Q: The target is prefoldin subunit beta from a Micrarchaeota archaeon: MSEIKNMEATDLTKALGEYENLEKQLEMLLLQRNQLKLQLGETKNAQEELRHATGEIYKSAGSLVLKTTKENAEKELKERKELIEIKLNAIQKEEEKMRIVLKELQESLQEQMKKYGQAKKK

The starting minibinder is: VDRLLRRFLRRRRRGGHDRRAVERIRRSARAAARRAARAIESGDDDDEAKYLLLVGLLLLINARQFAQRRERRRR

This is the structural model for those sequences.
């Protein structure tokens, strides 16, 4: 088993694949985060509009507009907001895990760069 | 790739990186890393190809972290 030659070449090729996979996952998390932040803003706007509402209240259900109560609308918006916030927290935790992996990869590559510089002729 | 790394580090010290410059660096580093990986798979120029892949990967990671910091600050 050739320790040094095979491990170094295989490790670098694996590192490229690992980086590209992490990059794709981080991009997907960014897109999901942006979508959820928009939904959160819409939900908060609806809560503010509802706070000032008097009289009859309606909500959209697909192409239909349906009558509802202020109490039911407040409950639905609160539950929607809480679910969005839970999802955003989960995305933040997943992103942090990926950043730790990326930092470890960076440190490993920096160590290999240091070894390459020490072994360089002239 | 080594020249790109030195240019990136020099401009980072002066704080002058814009989004277009960082993206150009990332594109070049990705191309260089993929070319080096293909050379390794064919068994040619192991040391030079390893160096190019290593430098390319480090440049990709550094450029990504810099771009990510700028995005958070703009918000």
């Amino acid at each position: 088993m050739s320790e040094i030659k095979n491990m170094e070449a295989t490790d670098l090729t694996k590192a490229l694949g690992e980086y590209e996979n992490l990059e794709k996952q981080l991009e997907m998390l960014l897109l999901q985060r942006n979508q959820l932040k928009l939904q959160l803003g819409e939900t908060k706007n609806a809560q503010e509009e509802l706070r000032h509402a008097t009289g009859e209240i309606y909500k959209s259900a697909g192409s239909l507009v349906l009558k509802t109560t202020k109490e039911n609308a407040e409950k639905e918006l609160k539950e929607r907001k809480e679910l969005i916030e839970i999802k955003l927290n989960a995305i933040q935790k997943e992103e942090e895990k990926m950043r730790i992996v990326l930092k470890e990869l960076q440190e490993s590559l920096q160590e290999q760069m240091k070894k390459y510089g020490q072994a360089k002729k002239k | 790739v080594d020249r790109l790394l030195r240019r990136f580090l020099r401009r980072r010290r002066r704080g002058g990186h814009d989004r277009r410059a960082v993206e150009r660096i990332r594109r070049s580093a990705r191309a260089a890393a993929r070319r080096a990986a293909r050379a390794i798979e064919s068994g040619d120029d192991d040391d030079e190809a390893k160096y190019l892949l290593l430098v390319g990967l480090l440049l990709l990671i550094n450029a990504r972290q810099f771009a990510q910091r700028r995005e958070r600050r703009r918000r």

A: All structures and binding changes here are computed predictions, not experimental observations.

Q: Is editing the binder's Arg30 to Lys, Asp47 to Ala and Leu58 to Ile harmful or helpful?

A: Very harmful, the prediction suggests. Beforehand, Arg30 forms a salt bridge with target Glu23, Asp47 grazes target Tyr116, and Leu58 rests against target Leu109, Gln110 and Met113. The variant cannot be placed reliably, and no single edit can be blamed.

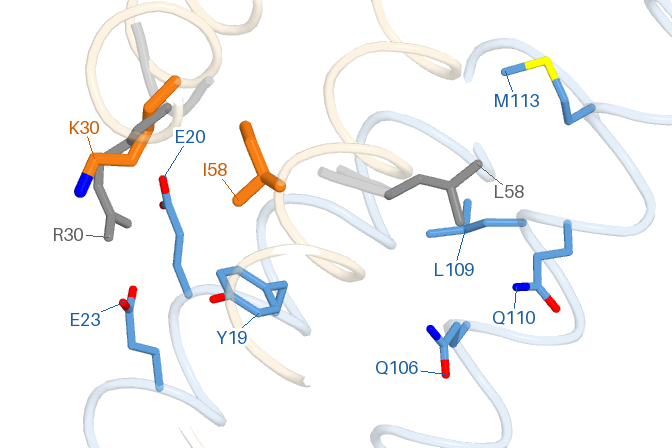
Leu58 to Ile and Arg30 to Lys, overlaid on the earlier pose near target Met113 and Glu23, with old side chains gray, new ones orange and target residues blue. The close-ups each come from a single predicted structure, whose polar contacts are dashed; the description keeps to bonds found in a majority of the models.

Q: Claim: Leu54 to Ile, Leu57 to His and Gln65 to Pro improve on the working design. Agree or disagree?

A: Disagree; predicted binding is far worse, with no dependable pose. The leucines originally cover a hydrophobic patch including target Leu12, Leu16 and Leu109, while Gln65 hydrogen-bonds to target Gln106. Histidine may be too polar there, and proline may disrupt the binder's third helix.

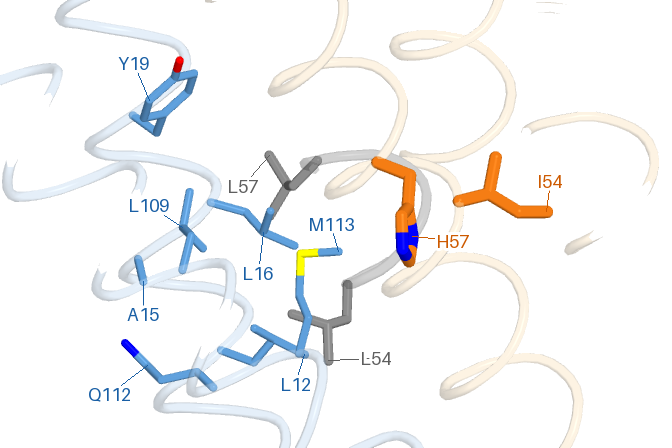
Leu57 to His and Leu54 to Ile, near target Leu12, Leu16 and Leu109.

Q: Would Gln65 to Arg be a gain or a loss?

A: Neither, as modelled. Arginine keeps the hydrogen bond to target Gln106 and adds packing against Leu102 and Lys103, but repulsion from nearby target Arg99 may offset that. The edit is not kept.

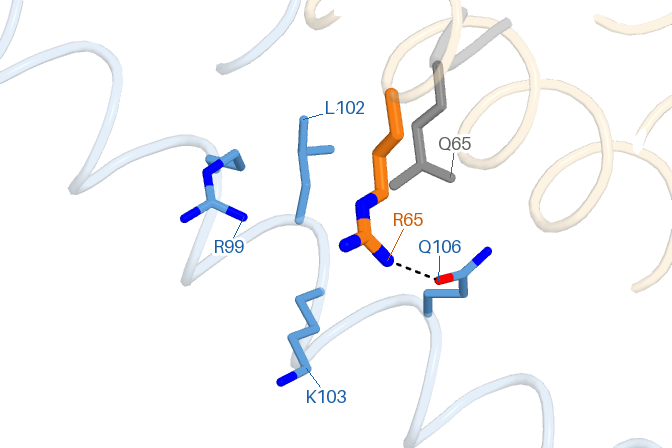
Gln65 to Arg, beside target Arg99, Leu102, Lys103 and Gln106.

Q: Is the Leu53 to Asp variant a stronger binder?

A: No, it is predicted to be much weaker, and its placement is uncertain. Leu53 lies against target Leu12 and Leu16, where burying a charge is probably costly.

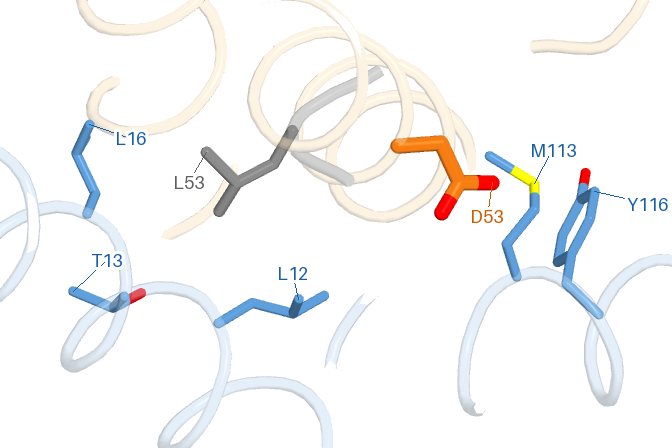
Leu53 to Asp, overlaid on the earlier pose near target Leu12 and Leu16.

Q: With Leu53 to Arg, Leu54 to Ile and Val55 to Lys, is binding tightened or loosened?

A: Greatly loosened, by the look of the prediction, which finds no convincing arrangement. These third-helix positions originally cover target residues including Leu12, Leu16 and Met113. Charges on that greasy surface are a plausible cause.

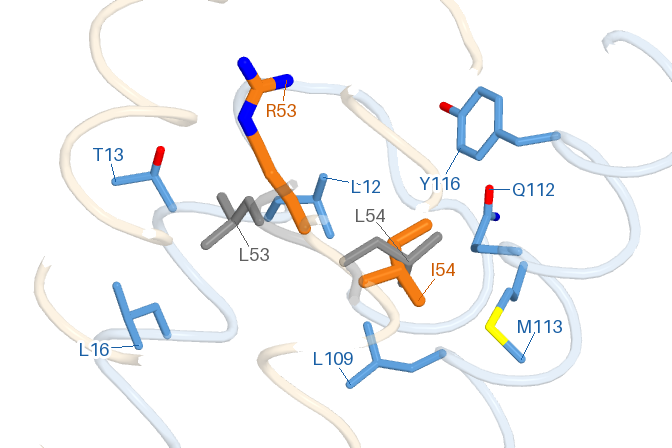
Leu54 to Ile and Leu53 to Arg, near target Leu12, Leu16 and Met113.

Q: Is Tyr51 to Met harmful or helpful?

A: Neither, according to the prediction, so tyrosine stays. It contacts target Met113 and Tyr116, whereas methionine keeps only Tyr116. Binder Ile40 and Asp47 gain some packing, which may compensate.

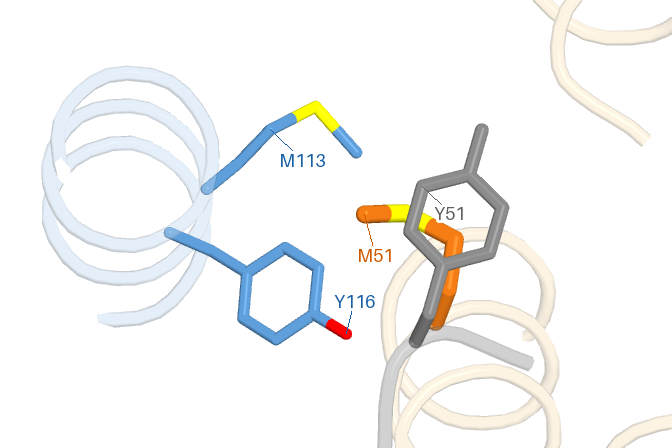
Tyr51 to Met, beside target Met113 and Tyr116.

Q: Claim: Leu54 to Ile alone makes a better binder. Agree or disagree?

A: Disagree; computed binding is about equal, and leucine stays. Isoleucine retains target Leu12, Leu109, Gln112 and Met113 and adds Tyr116, while binder Gln65 loses its hydrogen bond. This tolerance points to the accompanying edits in both earlier losses involving Ile54.

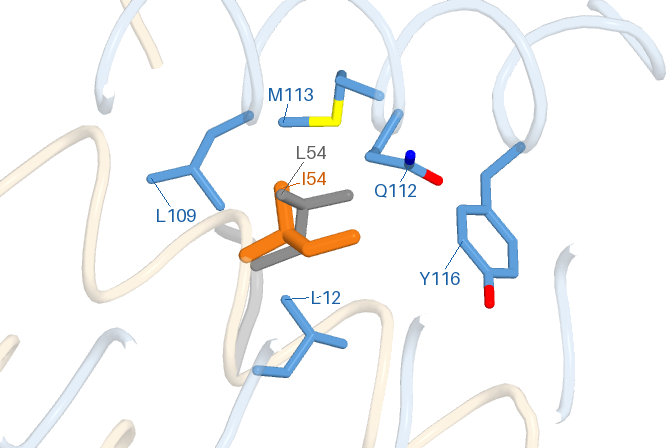
Leu54 to Ile, among target Leu12, Leu109, Met113 and Tyr116.

Q: Would Asp47 to Leu, Arg64 to Tyr and Gln65 to Arg be a gain or a loss?

A: A predicted gain, and all three enter the working design. Leu47 settles against target Tyr116, which aspartate only brushed. Tyr64 keeps arginine's contact with target Leu26 and adds Tyr19, Glu23 and Leu102. Arg65 holds target Gln106 and adds Leu102 and Lys103. Since Arg65 alone was neutral, fuller packing at 47 or 64 probably contributes, though neither is isolated.

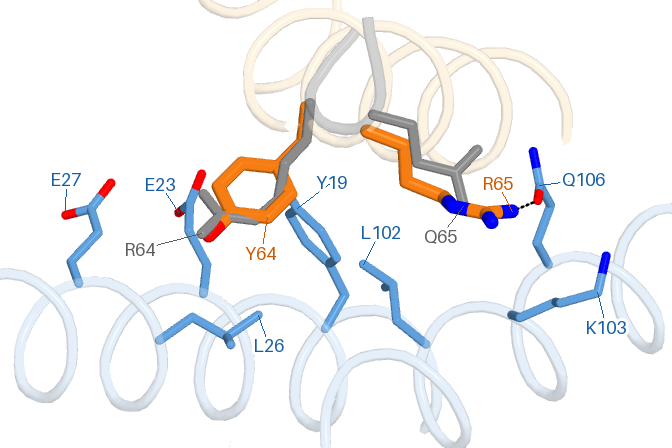
Arg64 to Tyr and Gln65 to Arg, near target Tyr19, Leu26, Leu102 and Gln106.

Q: Is the Glu41 to Arg variant a stronger binder?

A: No, it is expected to bind about as well, and is set aside. Glu41, in the second helix, touches target Thr13, while arginine finds no lasting partner. That contact seems dispensable.

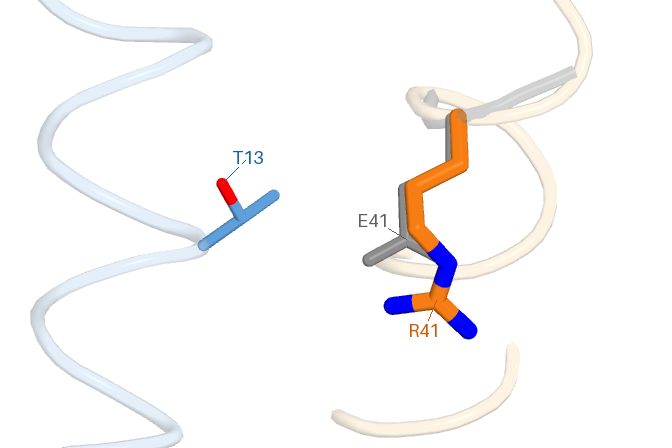
Glu41 to Arg, near target Thr13.

Q: With Arg34 to Glu, Lys50 to Tyr and Leu54 to Phe, is binding tightened or loosened?

A: Sharply loosened in the model, with no trustworthy pose. Arg34 pairs with target Glu20, so reversing its charge probably brings repulsion. Rings might also crowd target Ala9, beside Lys50, and the hydrophobic patch around Leu54.

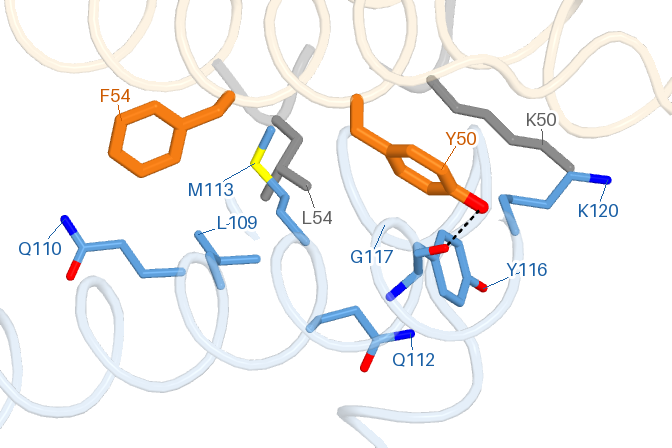
Leu54 to Phe and Lys50 to Tyr, with target Leu109, Met113 and Tyr116.

Q: Are Lys50 to Tyr, Tyr51 to Trp and Leu58 to Phe harmful or helpful together?

A: Apparently very harmful to predicted binding. Lys50 originally meets target Ala9, while Tyr51 and Leu58 flank target Met113. Larger rings may not fit, but without a reliable structure that remains a guess.

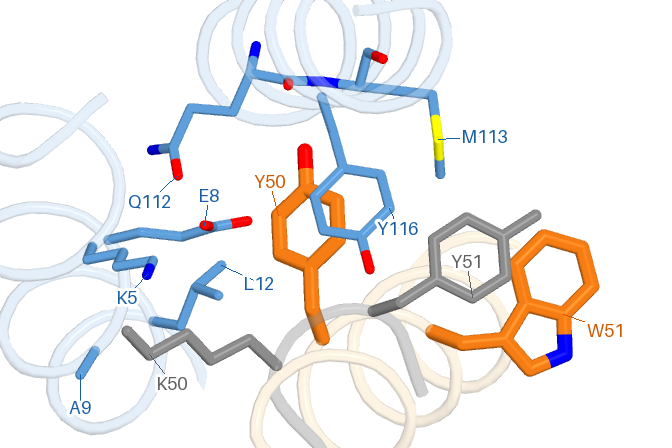
Lys50 to Tyr and Tyr51 to Trp, overlaid on the earlier pose near target Ala9, Met113 and Tyr116.

Q: Claim: Arg26 to Lys, Arg34 to Tyr and Leu60 to Phe beat the working design. Agree or disagree?

A: Disagree; modelled binding is far worse, and the pose is unresolved. The arginines form salt bridges with target Glu23 and Glu20, and Leu60 leans on target Tyr19. Lost charge pairing or added bulk could be responsible.

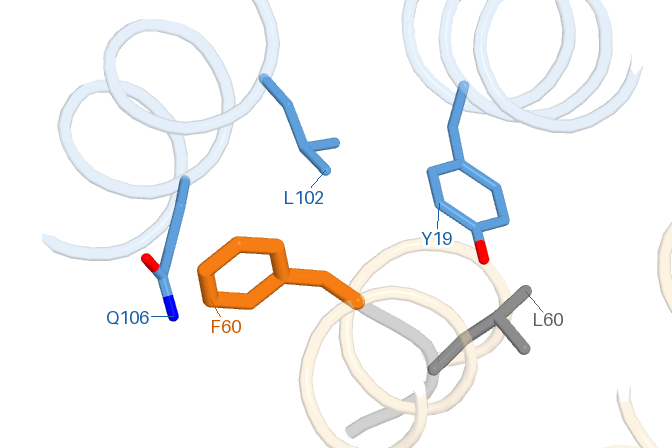
Leu60 to Phe, overlaid on the earlier pose near target Tyr19, Leu102 and Gln106.

Q: Would Lys50 to Ala be a gain or a loss?

A: A large predicted loss, leaving no credible placement. Lysine's modest contact with target Ala9 does not explain so big an effect. Still, removing it may also have hurt both Tyr50 variants.

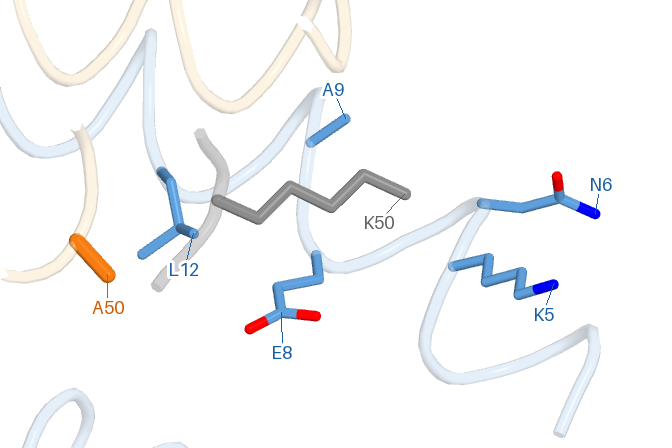
Lys50 to Ala, overlaid on the earlier pose near target Glu8, Ala9 and Leu12.

Q: Is the Gln68 to Asp variant a stronger binder?

A: Yes, stronger by prediction, and the edit joins the working design. Gln68, late in the third helix, only skims target Leu26 and Arg99. Aspartate sits against that arginine and forms a salt bridge, the likely source of the gain.

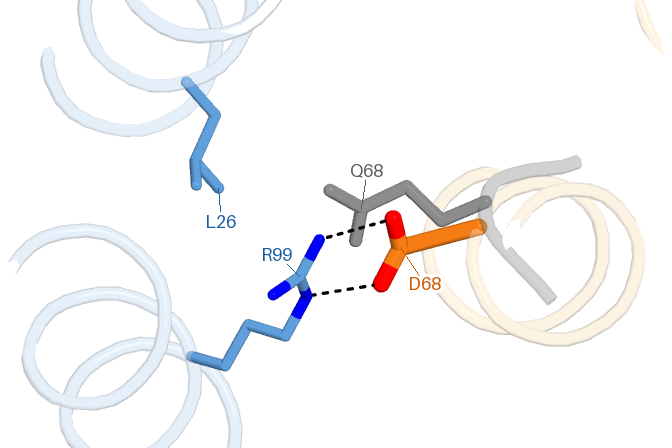
Gln68 to Asp, beside target Leu26 and Arg99.

Q: With Asp46 to Ser, is binding tightened or loosened?

A: Seemingly neither, as computed. Neither residue steadily engages the target from this loop position, and aspartate stays.

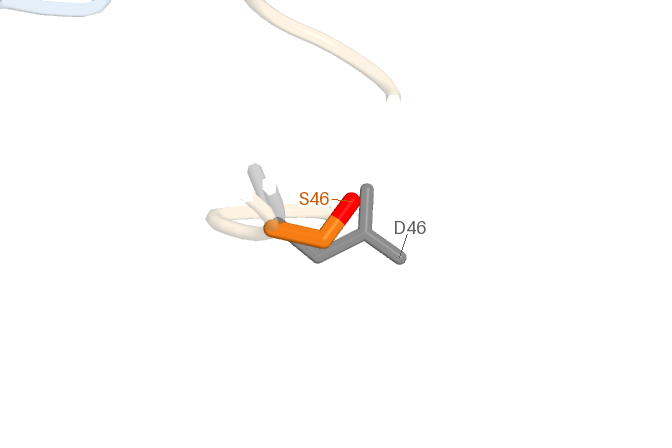
Asp46 to Ser, with no target residue close enough to draw.

Q: Are Arg26 to Lys, Leu53 to Met and Leu57 to Met harmful or helpful?

A: Very harmful, the model indicates. Arg26 now bridges to target Glu23 and Glu27, but lysine keeps only Glu23. Met53 loses target Thr13, and Met57 loses target Tyr19. Other losses include binder Lys50's hydrogen bond to the backbone of target Met7. Together, these conservative edits seem to disturb the wider fit.

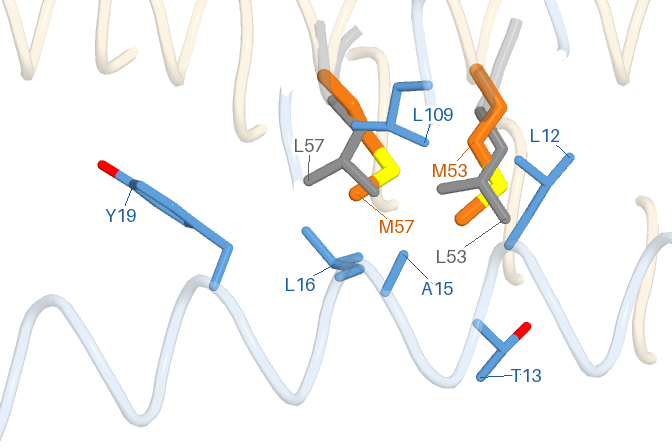
Leu57 to Met and Leu53 to Met, near target Thr13, Leu16 and Tyr19.

Q: Which design is best overall?

A: The one carrying Asp47 to Leu, Arg64 to Tyr, Gln65 to Arg and Gln68 to Asp, predicted to bind far better than the start, with a confidently modelled interface: VDRLLRRFLRRRRRGGHDRRAVERIRRSARAAARRAARAIESGDDDLEAKYLLLVGLLLLINAYRFADRRERRRR

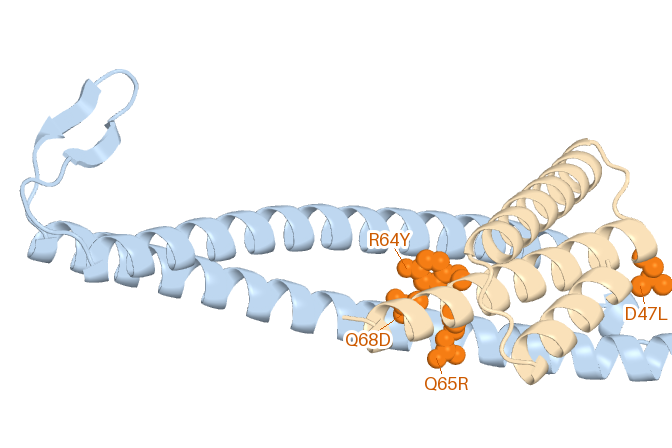
The final complex, with the target pale blue, the binder pale orange and side chains differing from the start as orange spheres.

Q: What does this target want from a binder?

A: The predictions favor a hydrophobic face on the third helix, with binder Leu53, Leu54, Leu57, Leu58 and Ile61 covering target Leu12, Leu16, Tyr19, Leu109 and Met113. Binder Leu47 and Tyr64 extend that face at either end, and Lys50 is worth preserving.

Around it, they favor complementary polar groups: binder Arg26, Arg30 and Arg34 facing the target's acidic stretch of Glu20, Glu23 and Glu27, binder Asp68 opposite target Arg99, and binder Asn62 and Arg65 hydrogen-bonding to target Gln106.

Binder positions 41, 46, 51 and 54 tolerate the single edits tried. The predictions disfavor aspartate at 53 and alanine at 50. Less certainly, because those edits came in groups, they discourage other charges or bulky rings in the central patch, proline within the helix, and replacing the salt-bridging arginines.